Interviewer: The target is a DUF222 domain-containing protein from Deinococcus, possibly just one domain of it.

Target sequence: MADTEPHQLDALRDEAQTTLTPDVRAYLDRMADEHATLLSGSSWAAGAEDTLRTAIGMERKAQMEMRIGLGADADVLPLRKTKALADMTLAELRVEARENRVMTLRVLDLLLDAGTRRPVRAWTLGEEVPPEVYILSLRNRLQRLGDSVSAQQRDA

Starting minibinder: NQRYKDDIEEIADFVAEFFSKDNEDAQKFRDEAKKILDGDVDDYKEALKEVYDKLRELMEKASQ

Co-folded model of the target and the binder:
């Protein structure tokens, strides 16, 4: 599933040239709605807690990438203070996953609205990229995270 | 002022989870953050800005 093209960054740059950033942002809203619906399900496979912990952690890493690109401007959005993910029950992890996605989109909006281009160092890409390219990488990450969570949901 | 202090705590926790325990630069970052959190800081908003600056430097060094 994670067959990565050898030149993933070049593909993202090419897509950014033909893709409107507001359209990608709107797509992320639809993805967030689907994610929230998925998380409201009542029947989950064994291992769902670990999958959710991994997904939340990877999403928090993306938020930190953006916050670092924002620097001092990120201080208008407090980080979420929660207990350790290892201590959360499945019910708590489902709530945190939903709330965590809301924060991801809030940080992204701050990045897109900063009034200057703020390059973001994406560790999976190994380079700084402009927000127009970063949002495409984020879309792909969020899609993969959603797929992994969906695999744990029996009601789907 | 407390929310800025809380943010510094969360950033230090992120570095602890993201970096290897053997990473000396990450350990120095965490030690500096702890000194801020344990100290008598008048303005945690300013401290948070400095923490973000140091975090950017840490992340840039790690990516080289």
């Amino acid at each position: 599933m994670a067959d990565t093209e050898p030149h993933q960054l070049d593909a993202l740059r090419d897509e950014a040239q033909t893709t409107l950033t507001p359209d990608v942002r709107a797509y992320l809203d639809r993805m967030a709605d689907e994610h929230a619906t998925l998380l409201s399900g009542s029947s989950w496979a064994a291992g769902a807690e670990d999958t959710l912990r991994t997904a939340i952690g990877m999403e928090r890493k993306a938020q930190m990438e953006m916050r670092i690109g924002l620097g001092a401007d990120a201080d208008v959005l407090p980080l979420r203070k929660t207990k350790a993910l290892a201590d959360m029950t499945l019910a708590e992890l489902r709530v945190e996953a939903r709330e965590n996605r809301v924060m991801t989109l809030r940080v992204l909006d701050l990045l897109l609205d900063a009034g200057t281009r703020r390059p973001v160092r994406a560790w999976t890409l190994g380079e700084e990229v402009p927000p127009e390219v970063y949002i495409l990488s984020l879309r792909n990450r969020l899609q993969r995270l959603g797929d992994s969570v969906s695999a744990q949901q029996r009601d789907a | 002022n407390q929310r800025y202090k809380d943010d510094i705590e969360e950033i230090a926790d992120f570095v602890a989870e993201f970096f290897s325990k053997d990473n000396e630069d990450a350990q120095k970052f965490r030690d500096e953050a702890k000194k801020i959190l344990d100290g008598d800081v008048d303005d945690y908003k300013e401290a948070l800005k400095e923490v973000y600056d140091k975090l950017r430097e840490l992340m840039e060094k790690a990516s080289q």

Designer: All structures and binding effects here are computed estimates, untested by experiment.

Interviewer: Would a binder with arginine 3 to glutamine, lysine 45 to asparagine and tyrosine 52 to phenylalanine be preferred over the starting design?

Designer: No, the start is predicted to bind better and remains the parent. Its Arg3, in helix 1, hydrogen-bonds to the backbone of target Asp75. In helix 3, Lys45 grazes that aspartate and Tyr52 rests on target Arg67. The mutant has no reliable pose, so I can't single out a cause.

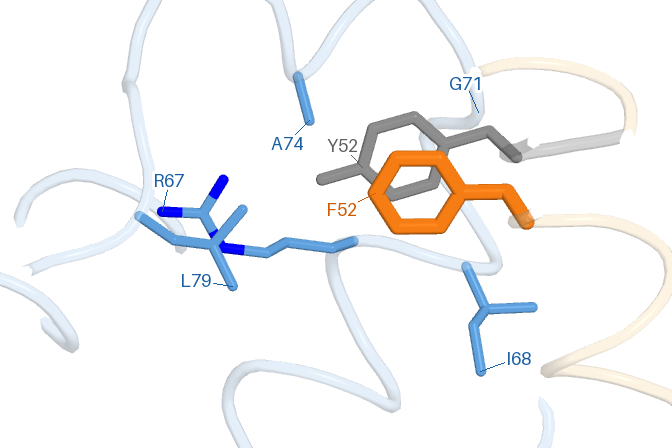
Tyrosine 52 to phenylalanine near target Arg67 and Ile68, with the old side chain gray, the new one orange and target residues blue. Only one of the repeated predictions is pictured each time, with dashes for its possible hydrogen bonds; the description keeps to bonds found in a majority of the models.

Interviewer: Does arginine 56 to alanine push affinity up or down?

Designer: Up, by prediction, making this the parent. Arg56, in helix 3, lies against target Ile68 and hydrogen-bonds to its backbone. Alanine gives up that bond but touches both Ile68 and target Trp123, while binder Lys49 leaves target Ala72. A methyl group may let the helix settle better against these hydrophobic residues.

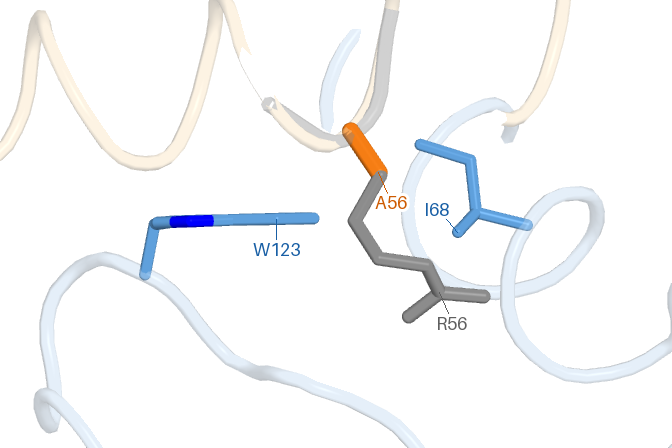
Arginine 56 to alanine beside target Ile68 and Trp123, with the old binder laid onto the new pose.

Interviewer: What is the expected effect of asparagine 23 to aspartate?

Designer: Essentially none, so the parent stays. Neither residue makes lasting target contact from this loop, which probably leaves the added charge without a partner.

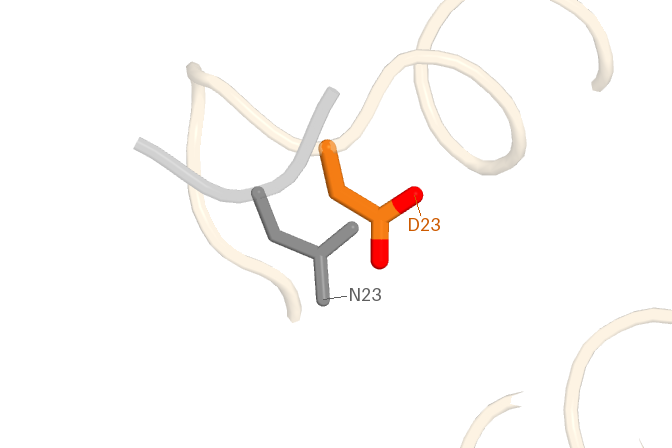
Asparagine 23 to aspartate, with no target residue close enough to draw.

Interviewer: How does aspartate 6 to serine affect the thermodynamics of binding?

Designer: They look about the same in the model, and we keep the parent. Asp6, in helix 1, only brushes target Lys81 here, so serine seems to sacrifice little by losing touch.

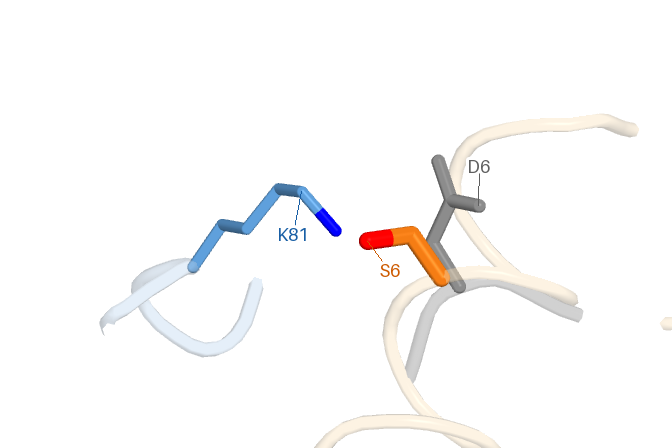
Aspartate 6 to serine near target Lys81.

Interviewer: How would binding shift with alanine 56 to phenylalanine?

Designer: It is predicted to weaken, so alanine stays. The ring keeps target Ile68 and Trp123 and reaches target Arg121, while binder Tyr52 picks up Ile68. More contact doesn't help here, and I suspect this spot has little room for bulk.

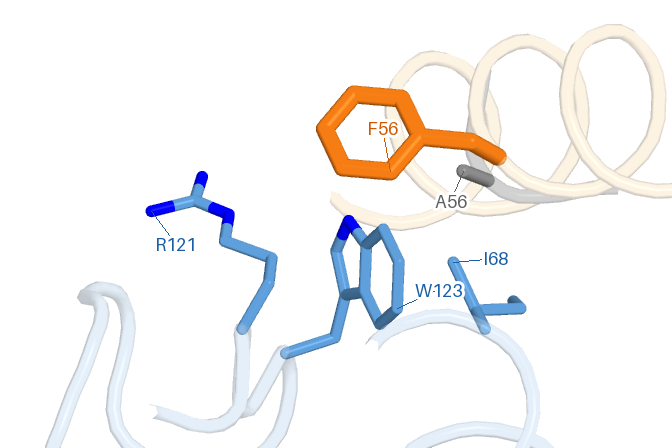
Alanine 56 to phenylalanine among target Ile68, Arg121 and Trp123.

Interviewer: Would tyrosine 4 to alanine, isoleucine 11 to leucine and serine 63 to threonine beat the parent?

Designer: No, the parent is predicted to bind far better. Its Tyr4 and Ile11, in helix 1, meet target Asp75 and Leu79 respectively, and Ser63, late in helix 3, meets target Trp123. Removing a ring or reshaping the other side chains could spoil the fit, but the mutant's placement is too uncertain to tell.

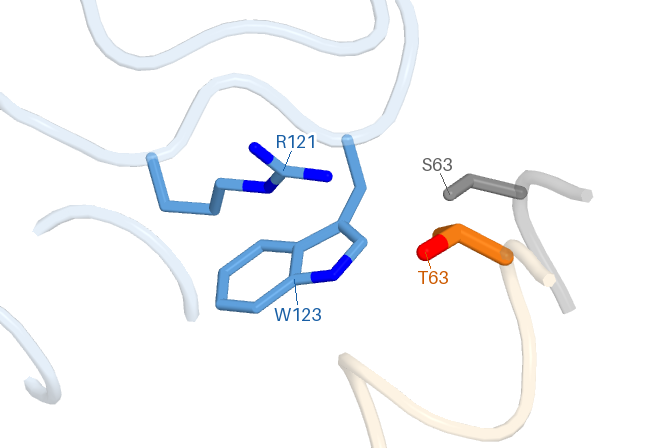
Serine 63 to threonine near target Arg121 and Trp123.

Interviewer: Do phenylalanine 14 to tryptophan, aspartate 22 to glutamate and glutamate 50 to aspartate raise or lower affinity?

Designer: They raise the computed affinity, and all carry forward. Phe14, in helix 1, sits against target Lys61 and Met64. Tryptophan keeps both and extends to target Arg60, and binder Tyr52 gains target Ile68. Positions 22, in a loop, and 50, in helix 3, make no steady contact either way. The broader ring covering those long side chains is the likeliest explanation, though it isn't tested alone.

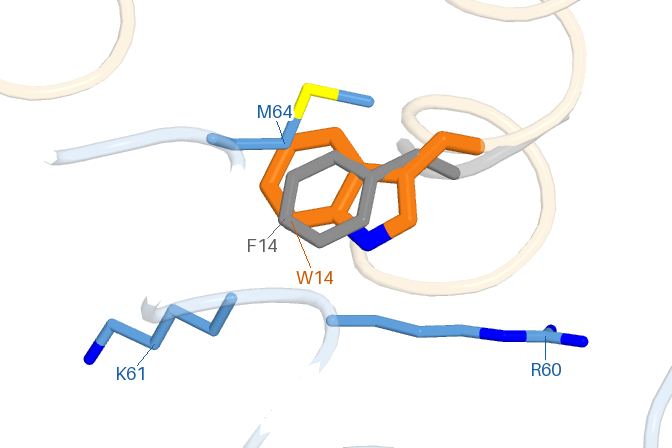
Phenylalanine 14 to tryptophan beside target Arg60, Lys61 and Met64.

Interviewer: What should I expect from glutamate 17 to isoleucine, alanine 56 to threonine and glutamate 60 to serine?

Designer: Much weaker predicted binding, with no dependable pose, so the parent stands. Its Glu17, in helix 1, forms a salt bridge with target Arg60 and a hydrogen bond to the backbone of target Leu85. Its Glu60, in helix 3, pairs with target Arg121 and hydrogen-bonds to target Trp123. Neither replacement carries a charge, and threonine may also crowd Ala56's place against Trp123.

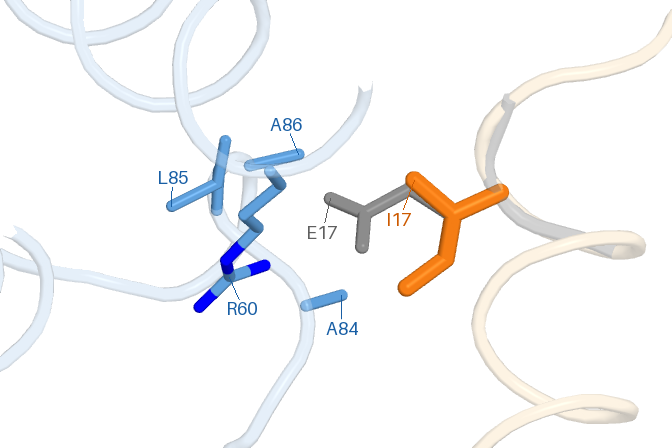
Glutamate 17 to isoleucine near target Arg60, Ala84 and Leu85, with the mutant laid onto the parent's pose.

Interviewer: Is binding more or less favourable with lysine 35 to alanine?

Designer: It is predicted to be about as favourable, so Lys35 stays. This helix 2 position has no steady target contact with either residue. Binder Glu10 gains a contact with target Arg80, without apparent benefit.

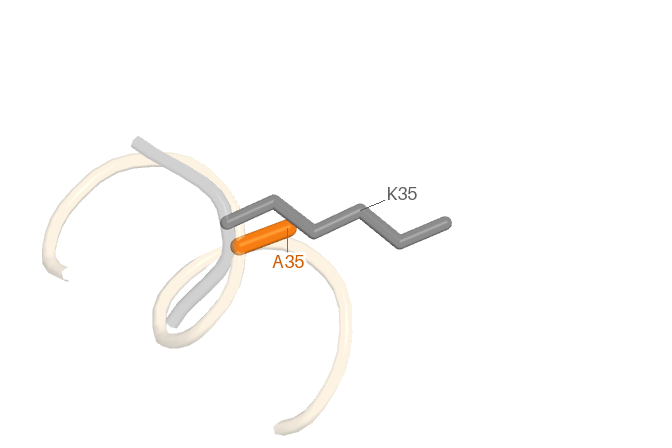
Lysine 35 to alanine, with no target residue within drawing range.

Interviewer: Which way would binding move with tyrosine 4 to phenylalanine, alanine 56 to leucine and glutamate 60 to serine?

Designer: Sharply down in the model, so we drop them. Phe4 still meets target Asp75, but Leu56 trades target Trp123 for Ile68 and Arg121. Ser60 hardly reaches Arg121 or Trp123, losing the salt bridge and hydrogen bond, and binder Asp7 slips off target Pro78. Both crowding and lost charge pairing are plausible causes.

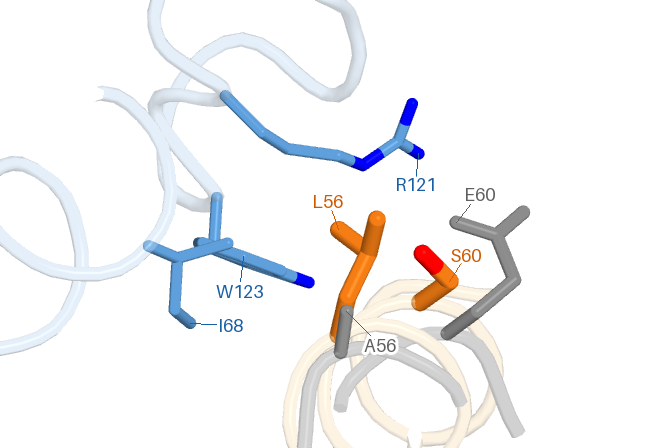
Alanine 56 to leucine and glutamate 60 to serine near target Ile68, Arg121 and Trp123.

Interviewer: Would tyrosine 4 to phenylalanine, aspartate 6 to phenylalanine and alanine 56 to glutamine be preferred?

Designer: No, the prediction strongly favours the parent. Phe4 keeps target Asp75, and Phe6 leans on target Lys81, which aspartate only grazes. Gln56 touches target Ile68 instead of Trp123. Binder Glu60 loses its hydrogen bond to Trp123, and Asp7 again leaves target Pro78. That fits crowding at 56, without isolating it.

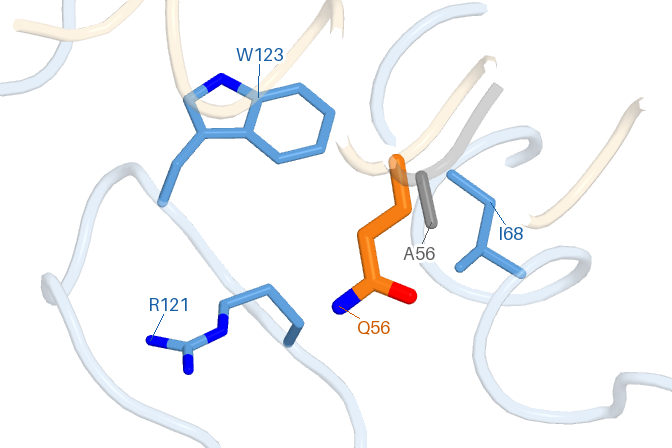
Alanine 56 to glutamine near target Ile68, Arg121 and Trp123.

Interviewer: Up or down for glutamate 10 to lysine, phenylalanine 18 to proline and alanine 56 to tyrosine?

Designer: Far down, by prediction, and the parent stays. In helix 1, Glu10 lies against target Leu79 and Lys81, and Phe18 against target Lys61. No convincing pose emerges, but lysine could repel Lys81, proline could distort the helix, and tyrosine puts bulk where Ala56 meets target Trp123.

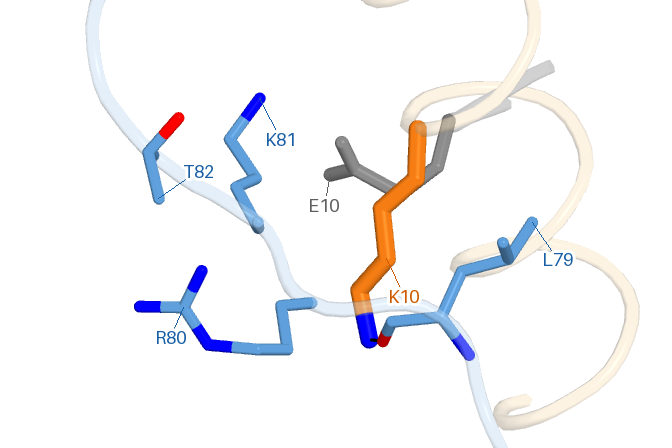
Glutamate 10 to lysine near target Leu79, Arg80 and Lys81.

Interviewer: What is the expected effect of aspartate 7 to phenylalanine, tyrosine 52 to glutamine and glutamate 60 to glutamine?

Designer: A large loss of binding is expected, so none is kept. Asp7, in helix 1, hydrogen-bonds to the backbone of target Leu79, which a phenyl ring cannot do. Glutamine lacks both Tyr52's flat face for target Arg67 and Ile68 and Glu60's charge for target Arg121. Without a trustworthy pose, these remain possible reasons.

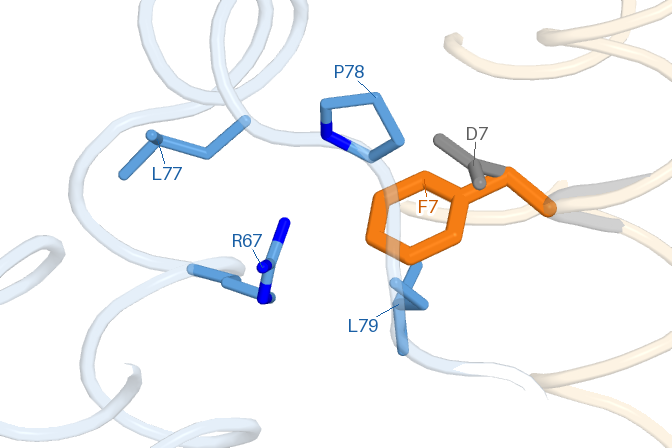
Aspartate 7 to phenylalanine near target Pro78 and Leu79, with the mutant laid onto the parent's pose.

Interviewer: How do tryptophan 14 to leucine, leucine 55 to methionine and methionine 59 to serine affect the energetics?

Designer: Modelled binding becomes far less favourable, so the parent remains. Leu14 only skims target Met64 and Leu79, losing tryptophan's coverage of Arg60, Lys61 and Met64. In helix 3, Met55 adds target Met64 to its Ile68 contact, while Ser59 exchanges packing against target Lys61 and Trp123 for a hydrogen bond to Trp123. Binder Glu17 loses its salt bridge, though Glu9 gains one with target Lys81. New polar contacts apparently cannot offset the lost packing.

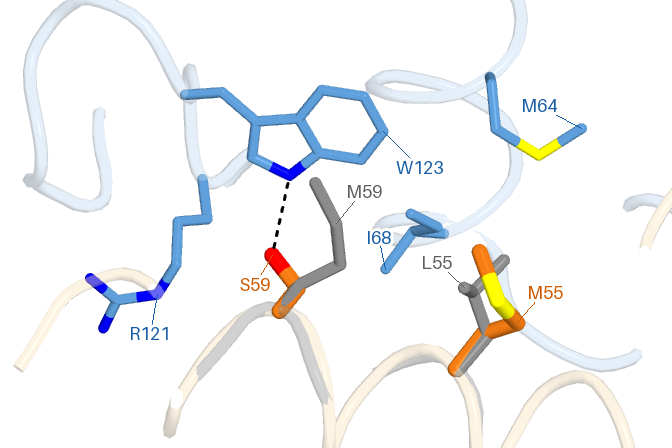
Methionine 59 to serine and leucine 55 to methionine near target Met64, Ile68 and Trp123, with the old binder laid onto the new pose.

Interviewer: How would binding respond to phenylalanine 18 to methionine, tyrosine 52 to histidine and serine 63 to valine?

Designer: It is predicted to weaken greatly, and we keep the parent. These positions touch target Lys61, Arg67 with Ile68, and Trp123, respectively. Histidine offers a smaller, more polar ring and valine adds branching, but an unresolved pose leaves the cause open.

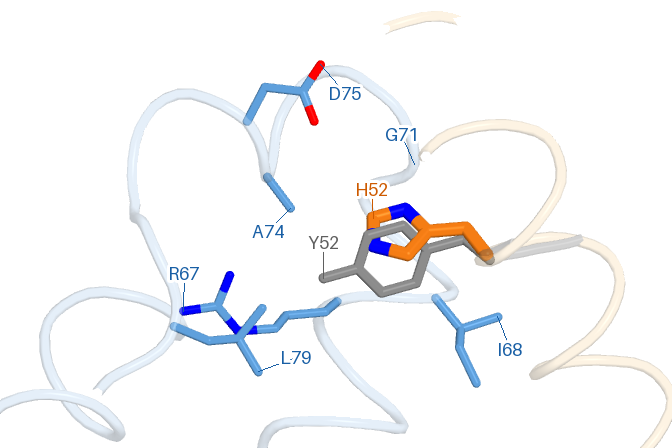
Tyrosine 52 to histidine near target Arg67 and Ile68, with the mutant laid onto the parent's pose.

Interviewer: Would arginine 3 to glutamine, leucine 55 to tryptophan and methionine 59 to asparagine improve on the parent?

Designer: No, the parent's computed binding is far better, and the mutant cannot be placed reliably. Glutamine may not reach Arg3's partners, target Asp75 and Pro78. Tryptophan may overfill Leu55's space against target Ile68, and asparagine is a short, polar substitute for Met59 against target Lys61 and Trp123.

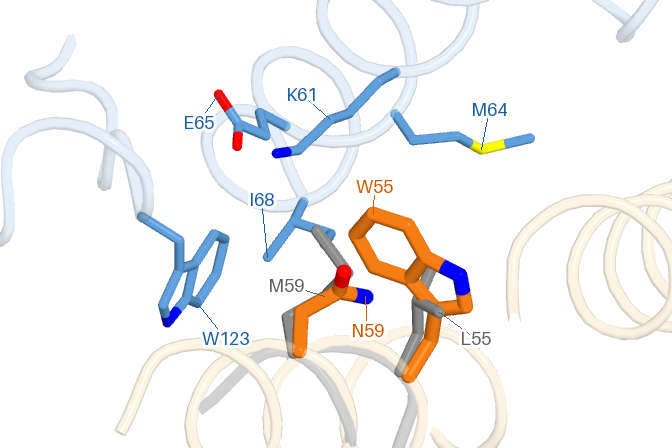
Methionine 59 to asparagine and leucine 55 to tryptophan near target Lys61, Ile68 and Trp123, with the mutant laid onto the parent's pose.

Interviewer: Do asparagine 1 to serine, phenylalanine 18 to asparagine and aspartate 53 to alanine push affinity up or down?

Designer: Up, in the prediction, and this becomes the parent. Asn18 gives up phenylalanine's contact with target Lys61, while position 1, at the chain's tip, and 53, in helix 3, have no steady target contact before or after. The contacts don't explain the gain. Alanine might stabilise the helix, but no change is isolated.

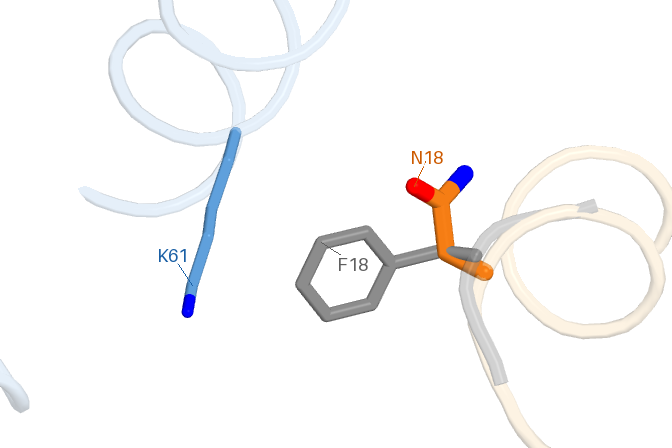
Phenylalanine 18 to asparagine near target Lys61.

Interviewer: What do you expect from aspartate 6 to glycine, leucine 55 to isoleucine and glutamine 64 to asparagine?

Designer: Much weaker predicted binding, so the parent stays. Here Asp6 forms a salt bridge with target Lys81, which glycine loses. Ile55 still touches target Ile68, and terminal position 64 has no steady contact either way. Binder Glu17 also loses target Arg60, Ala84 and Leu85. Glycine may loosen helix 1, or isoleucine's branching may shift the fit.

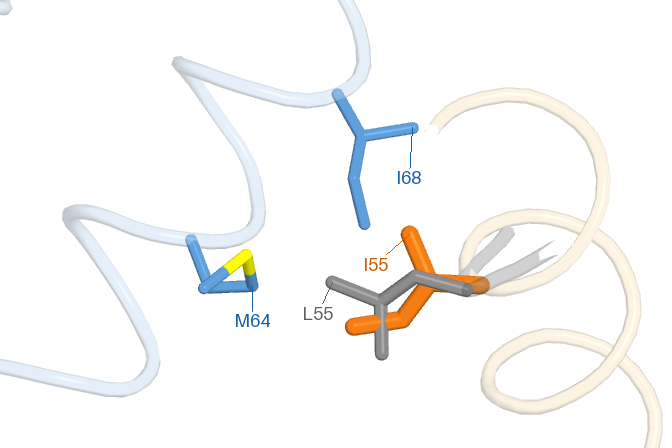
Leucine 55 to isoleucine near target Met64 and Ile68.

Interviewer: Which design is best overall?

Designer: The current parent, predicted to bind far better than the start, with a confidently modelled interface. It carries Ser1, Trp14, Asn18, Glu22, Asp50, Ala53 and Ala56.

Final sequence: SQRYKDDIEEIADWVAENFSKENEDAQKFRDEAKKILDGDVDDYKEALKDVYAKLAELMEKASQ

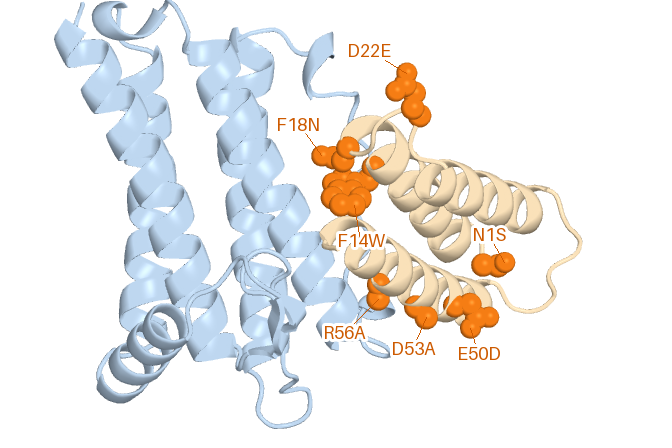
The final complex, with the target pale blue, the binder pale orange and side chains that differ from the start as orange spheres.

Interviewer: What does this target want from a binder?

Designer: The predictions favour nonpolar packing from helices 1 and 3, flanked by polar partners. The clearest preference is a small residue at binder position 56, beside target Ile68, where alanine beats both arginine and phenylalanine.

Other preferences are less certain because they come from combined changes. They point to a broad aromatic at 14 over target Lys61 and Met64, Tyr52 against target Arg67, and hydrophobic Ile11, Leu55 and Met59 against target Leu79, Ile68 and Trp123, respectively. Around these, the models favour Glu17 and Glu60 pairing with target Arg60 and Arg121, and Arg3 and Asp7 hydrogen-bonding to the target's backbone at Asp75 and Leu79.

They argue against bulk at 56, shrinking 14 or 59, and neutralising those glutamates. Glycine or proline in helix 1 also looks risky, whereas positions 23 and 35 tolerate the changes tried.